The binder covers a surface of a Ligilactobacillus thioredoxin-like fold domain-containing protein that is built mostly from loops and helices. Exposed backbone offers hydrogen bonds there, and nearby aromatic and aliphatic side chains offer nonpolar contact.

Target: MLSLFIGGTTIKADSHGETVTNITVAQYQQNIAKTIPVTPTQVVNKLHAGDTFVLYLGFPDCPYCRRFSPTLAEFMAETNVPVYYLDISQITQQVYQDNDLKDFFTKIDFQGTPTVVLLKHGKRIHSYVGSETPLAALQTLTKYKY

Starting minibinder, 67 residues: QKLKKFKFKDNIGMQIHFMEKGVRITAAQLAKGKYEMKIIYNGKEKKKEAKTKEELEKLVNEALKKQ

Predicted structure:
């Protein structure tokens, strides 16, 4: 349990140096601060309305999401593209119980986090998967009308 | 006998999620030689570690069968 190294021998506290990221949850929250949070119901409503929108799917405890968050922050700082944010950490029961939400996750071929998708006319137009998504790839989203 | 349903790709920069019957099962590489499966259900989380991708695959496929 938590009976390990307390005191001046906390060098192993940095054993995360070989980990996926050093971005903290607090830094993540700052990096995604310009996103527009949405609920699962709001996502389904936007999809059914045929809206053109960019959706980021992630959550704070996802280390790859934290690793990606500086890239997303830079994209939002450099462009006027609205980025909606669906925190997927606590939606699993709703996805199971809501056929429209199930259909949404199938439609975008959701496999994991982080994921950025562009939706238009109820269809997935582009999908950007993983923490190594480059800024230049996201910048292609400026070509669409929102 | 060994019909794979889940096969892990090395460090693709993504935490993989399965959502089955109200359960979320995730798979990730956290570091070299360190893999993790999580099972999240009803607000509770269990973690299992693996040292190889093959061990992780076995854990995930066993968990998926139980759902």
């Amino acid at each position: 349990m938590l009976s390990l190294f307390i005191g001046g021998t906390t060098i192993k506290a940095d054993s995360h140096g070989e980990t996926v990221t050093n971005i903290t949850v607090a830094q993540y929250q700052q990096n995604i601060a310009k996103t527009i949070p949405v609920t699962p119901t709001q996502v389904v409503n936007k999809l059914h309305a045929g809206d053109t929108f960019v959706l980021y799917l992630g959550f704070p405890d996802c280390p790859y999401c934290r690793r990606f968050s500086p890239t997303l922050a830079e994209f939002m700082a450099e462009t006027n593209v609205p980025v909606y944010y669906l925190d997927i950490s606590q939606i699993t029961q709703q996805v199971y119980q809501d056929n429209d939400l199930k259909d949404f996750f199938t439609k975008i071929d959701f496999q994991g986090t982080p994921t950025v998708v562009l939706l238009k006319h109820g269809k997935r137009i582009h999908s950007y998967v993983g923490s190594e998504t480059p800024l230049a790839a996201l910048q292609t989203l400026t070509k669409y009308k929102y | 006998q060994k019909l794979k349903k889940f096969k892990f790709k090395d460090n693709i920069g993504m935490q993989i999620h399965f959502m089955e019957k109200g359960v979320r099962i995730t798979a990730a590489q956290l570091a070299k030689g360190k893999y993790e499966m999580k099972i999240i259900y009803n607000g509770k989380e269990k973690k299992k570690e693996a040292k190889t991708k093959e061990e992780l695959e076995k854990l995930v496929n066993e968990a998926l069968k139980k759902q």

All structures and outcomes here are computed predictions, not laboratory measurements. Each round edits the parent, the best design so far, and edits carry forward only when a variant becomes the new parent.

## Round 1

M14I and A31S alter a binder loop methionine lying against target Q111, G112, T113 and V129, and a strand alanine against target T19. Predicted binding is far worse than the parent's. S31 keeps its contact, but the binder moves and I14 only grazes the target. Lost packing may be responsible, though neither edit is isolated.

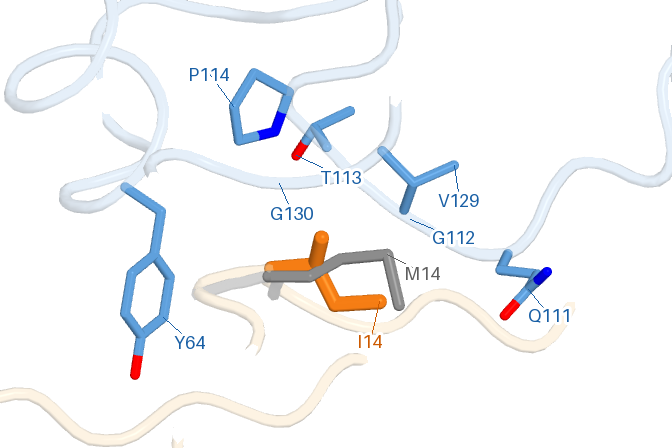
M14I near target Y64, Q111, T113 and V129, with the old side chain gray, the new one orange and target residues blue. Throughout, dashed lines are the polar contacts of just the one model drawn; the text counts only contacts that most of the models share.

## Round 2

G13F and G22Y replace loop and strand glycines whose backbones hydrogen-bond to target S131 and Q93, respectively. Judged against the parent, the modelled hold is far looser. The variant has no reliable placement, perhaps because bulky rings prevent close backbone approach.

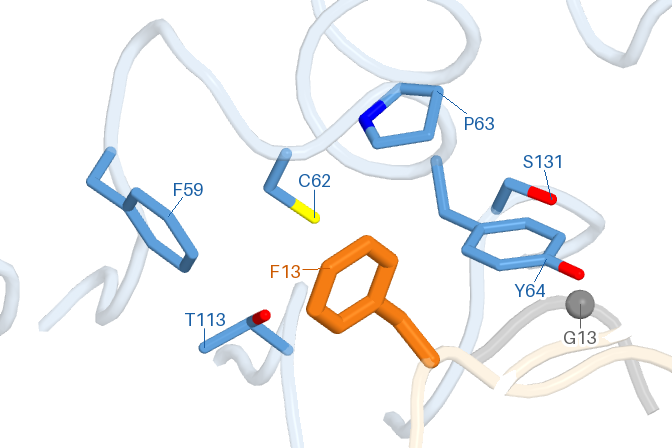
G13F laid onto the parent's pose, near target C62, Y64 and S131.

## Round 3

I12K changes a loop residue with no consistent target contact. The takeaway is that predicted binding improves, and the variant becomes the parent. K12 forms backbone hydrogen bonds with target S131 and E132, although binder M14 loses contact with target T113. Lysine's positive charge plausibly suits the neighbouring acidic E132.

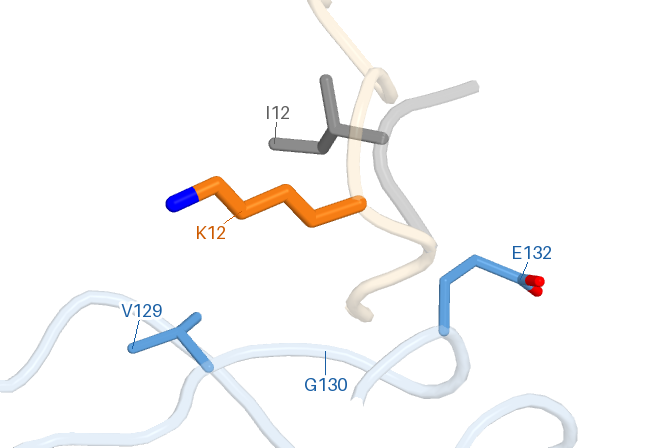
I12K beside target V129, G130 and E132.

## Round 4

M14I returns, now with M19T. Binder M14 rests against target Q111, G112 and V129, and strand residue M19 against target T92, F105 and F110. Computed binding is better than the parent's, and both edits carry forward.

The binder resettles: I14 meets target C62 and pairs its backbone with target T113, while binder T19 only brushes target Y96. Binder G13 loses its bonds to target S131, but K12 gains packing against target Y64 and E132. Since T113 originally paired with binder Q15, the gain may reflect a new strand alignment. The contrast with round 1 suggests that isoleucine's value depends on the accompanying residues.

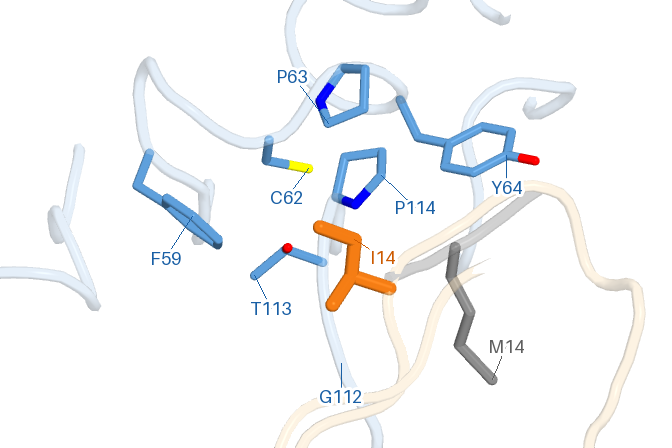
M14I among target F59, C62, Y64 and T113.

## Round 5

G22S and N42H change strand and loop residues that lightly touch target Q93, with G22 also near target Y96 and Q97. The predicted hold is far looser than the parent's. No dependable pose emerges. Position 22 may need glycine's backbone freedom, as round 2 also hints.

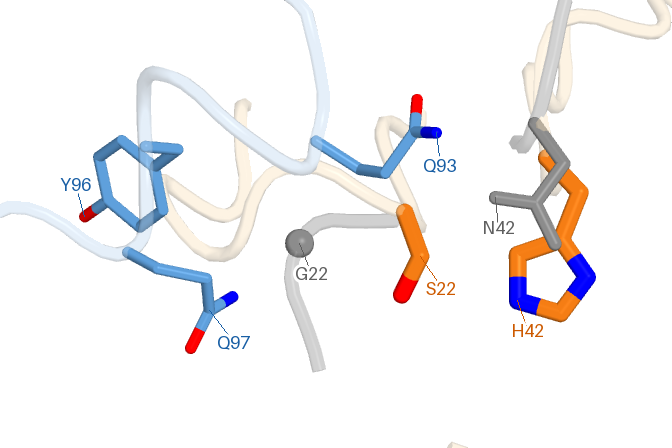
G22S and N42H laid onto the parent's pose, near target Q93, Y96 and Q97.

## Round 6

K12Q and K32N remove loop lysines. K12 contacts target Y64, S131 and E132, whereas K32 has no steady partner. In the prediction, binding deteriorates sharply. The binder cannot be placed with confidence, possibly because it loses positive charge near E132.

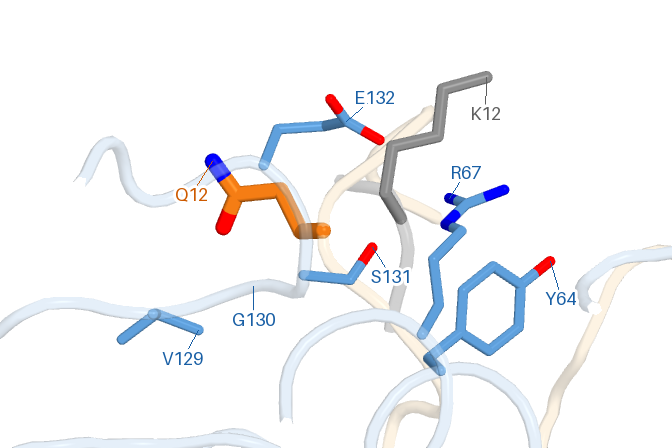
K12Q near target Y64, R67, S131 and E132.

## Round 7

I16S and T19M alter the binder's first strand. I16 lies against target I88, F110, G112 and T113 and pairs with the backbone of Q111, while binder T19 skims target Y96. Modelled binding is far worse than the parent's. In a shifted pose, S16 hardly reaches the target, and M19 meets target Y96, F105 and F110. Serine probably removes a hydrophobic anchor that methionine cannot make up for.

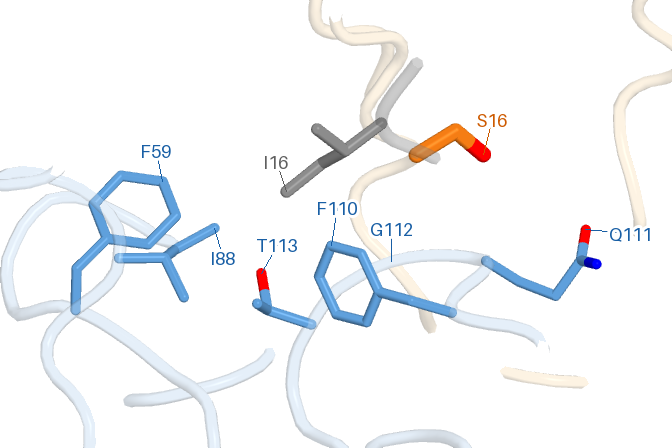
I16S among target I88, F110, Q111 and T113.

## Round 8

K12N and A31Y replace the lysine beside target Y64, S131 and E132 and an alanine grazing target E18. Against the parent, the computed hold is far looser. N12 retains lysine's contacts and Y31 reaches target D14, so the contacts do not explain the loss.

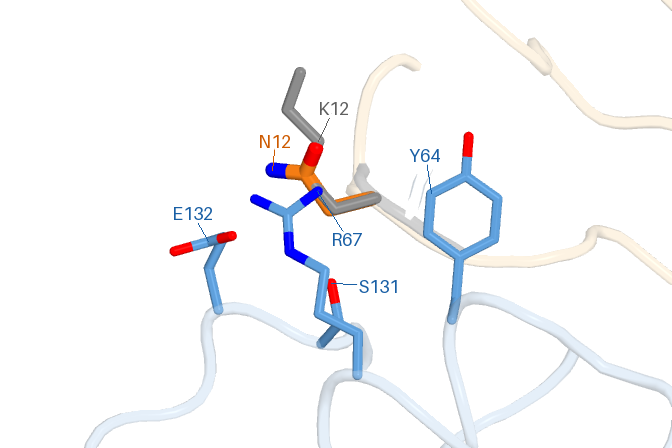
K12N beside target Y64, R67, S131 and E132.

## Round 9

K12I and I14M restore starting residues where K12 meets target Y64, S131 and E132, and I14 meets target C62 and T113. Predicted binding deteriorates greatly. I12 moves to target G112 and V129, while M14 trades C62 for target F59 and keeps the T113 bond. Losing the hydrogen bonds to S131 is a likely contributor.

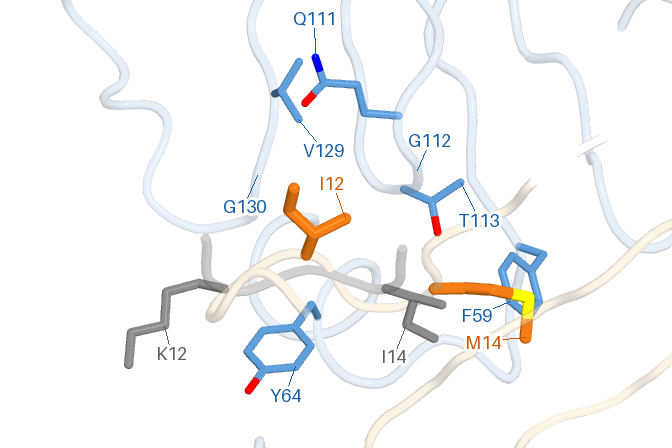
K12I and I14M near target F59, G112, T113 and V129.

## Round 10

Q29D and K32R change a strand residue whose backbone bonds to target Y64 and a loop residue without lasting contact. Expected binding is far worse than the parent's. The pose becomes uncertain. Aspartate's poor fit to strands could matter, but there are no contacts to confirm this.

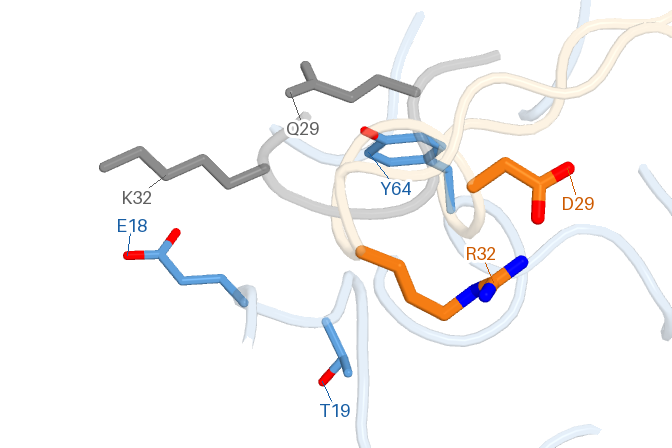
Q29D and K32R laid onto the parent's pose, near target E18, T19 and Y64.

## Round 11

G13A and Q15H flank binder I14. G13 lightly touches target Y64, T113 and P114, and Q15 skims target Q111 and G112. The predicted hold is firmer, and this variant becomes the parent.

A13 adds faint contact with target V129 and G130, while H15 keeps glutamine's neighbours. Binder I14 gains target Y64 and the binder's E20 backbone bonds to target K102, although I16 loses target I88. Alanine may steady the loop, but the credit cannot be divided between the edits.

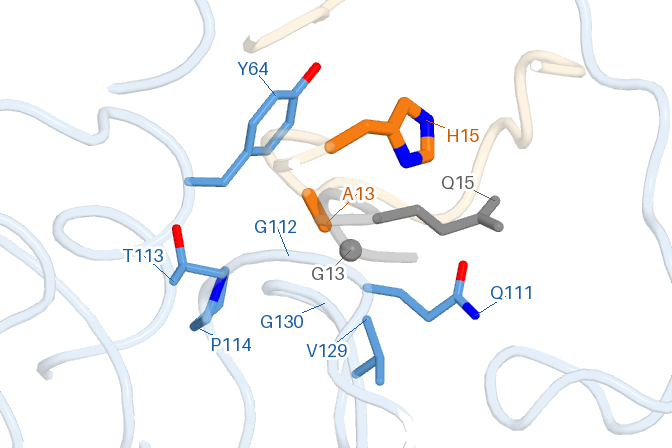
G13A and Q15H near target Y64, Q111, G112 and V129.

## Round 12

I14M and L30K replace the isoleucine against target C62 and Y64 and a strand leucine brushing target E18, T19, V20 and P63. The takeaway is that modelled binding deteriorates. M14 keeps C62 and gains target F59 but loses Y64; K30 loses P63, and the bond to target K102 disappears. Flexible methionine may fit this spot less well than branched isoleucine.

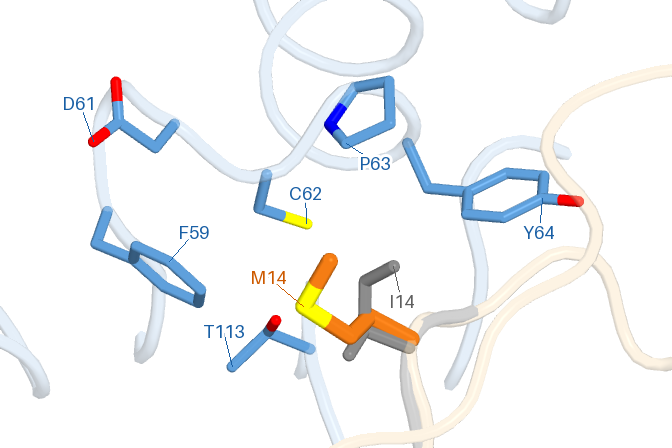
I14M among target F59, C62, Y64 and T113.

## Round 13

Y41R replaces a ring on the third strand that rests against target Q93. Predicted binding is on par with the parent's, and the parent stays. R41 only grazes Q93, suggesting that this packing contributes little.

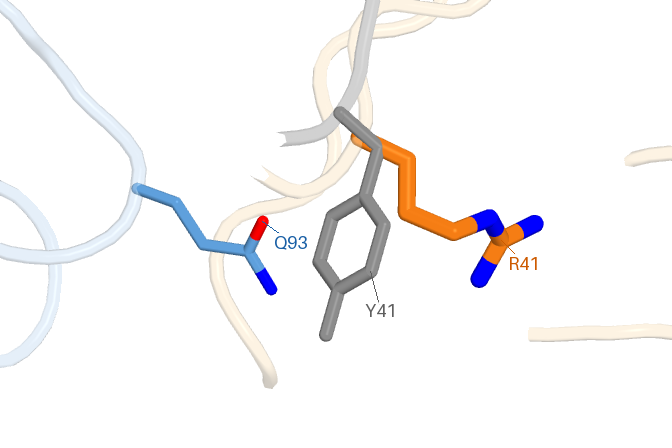
Y41R beside target Q93.

## Round 14

Q1R and R24D change the binder's first residue, which has no steady contact, and a strand arginine that bonds to the backbone of target I88. The computed hold is far looser than the parent's. No trustworthy placement results. Aspartate cannot donate arginine's hydrogen bond, making R24D the likelier cause.

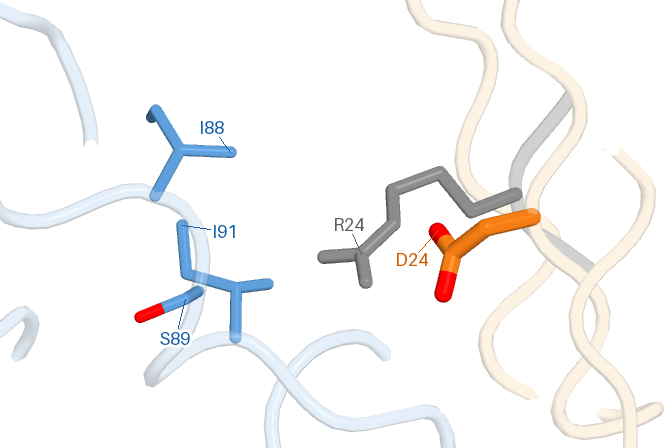
R24D laid onto the parent's pose, near target I88, S89 and I91.

## Round 15

Q29L alters the residue whose backbone bonds to target Y64. Predicted binding holds steady, and the edit is not kept. L29 preserves that bond, plausibly because it needs no glutamine side chain, though binder E20 loses its bond to target K102.

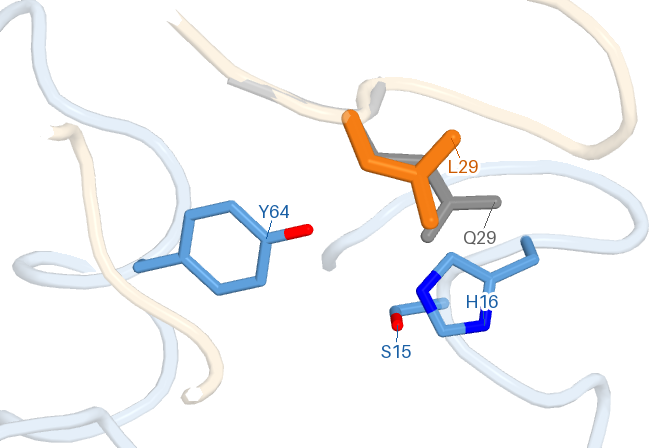
Q29L near target S15, H16 and Y64.

## Round 16

I14N and N42Q replace the isoleucine contacting target C62, Y64 and T113 and an asparagine skimming target Q93. Modelled binding is far worse than the parent's. N14 keeps the T113 bond without the packing, and Q42 still skims Q93. Bonds to target I88 and K102 vanish, while one to target Y96 appears. A polar residue probably suits position 14 poorly.

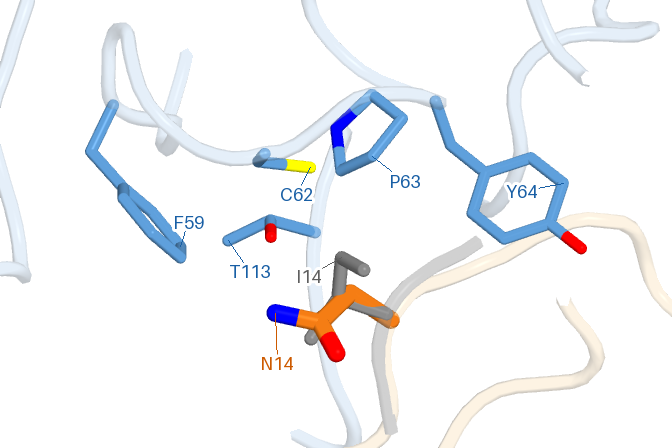
I14N among target F59, C62, Y64 and T113.

## Round 17

I14Q alone replaces that same isoleucine against target C62 and Y64. Judged against the parent, the predicted hold is looser. Q14 retains the backbone bond to target T113 but loses the packing, and the bond to target K102 also goes. This isolated edit supports the inference that position 14 needs nonpolar contact as well as backbone pairing.

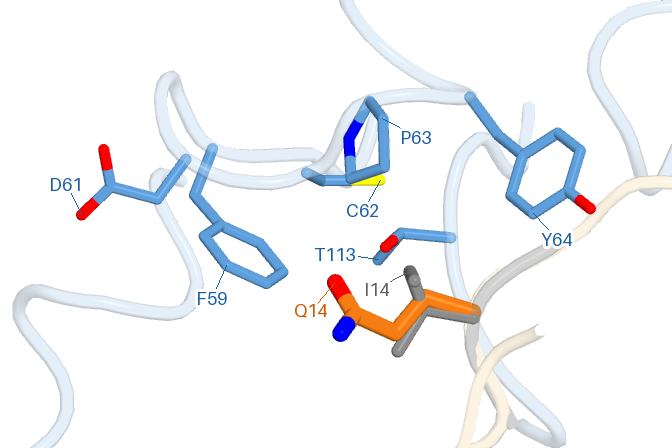
I14Q among target F59, C62, Y64 and T113.

## Round 18

K12D and A13Y change the lysine at target Y64, S131 and E132 and the alanine lightly touching target Y64, T113, P114, V129 and G130. Computed binding deteriorates. D12 gains hydrogen bonds but leaves Y64 and puts negative charge near E132, while Y13 lies against target Q111, G112, V129 and G130. Charge repulsion may outweigh the added contacts, though the tyrosine could also contribute.

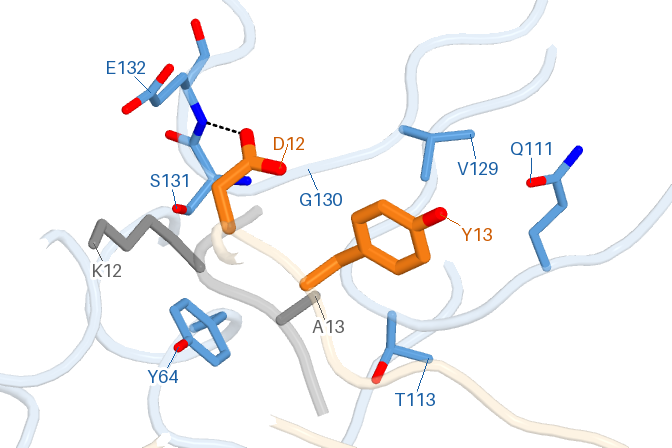
K12D and A13Y near target Y64, V129, S131 and E132.

## The resulting design

The best design is the round 11 variant, which carries I12K, G13A, M14I, Q15H and M19T. It is predicted to bind far better than the start, with a confidently modelled interface.

Final sequence: QKLKKFKFKDNKAIHIHFTEKGVRITAAQLAKGKYEMKIIYNGKEKKKEAKTKEELEKLVNEALKKQ

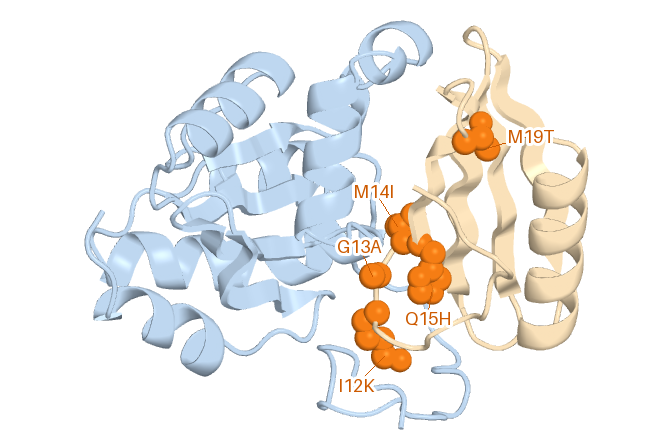
The whole final complex, with the target pale blue, the binder pale orange and side chains that differ from the start as orange spheres.

The predictions favor a binder loop and strand whose positions 12, 14 and 16 pair with the target backbone at S131, T113 and Q111. The favored side chains are lysine at 12 beside target Y64 and E132, isoleucine at 14 against target C62 and Y64, and a hydrophobic residue at 16 against target F110. Binder F18, never edited, extends the nonpolar contact to target I91, Y96, F105 and F110, and binder R24 donates a hydrogen bond to the backbone of target I88. Alanine at 13, histidine at 15 and threonine at 19 are supported only as parts of paired edits. Position 29 tolerates leucine, and 41 tolerates arginine.

The clearest thing the predictions disfavor is a polar amide at 14. Paired edits also argue, less directly, against serine at 16, aspartate at 12, 24 or 29, aromatic rings at 13, and replacing the binder's glycine at 22.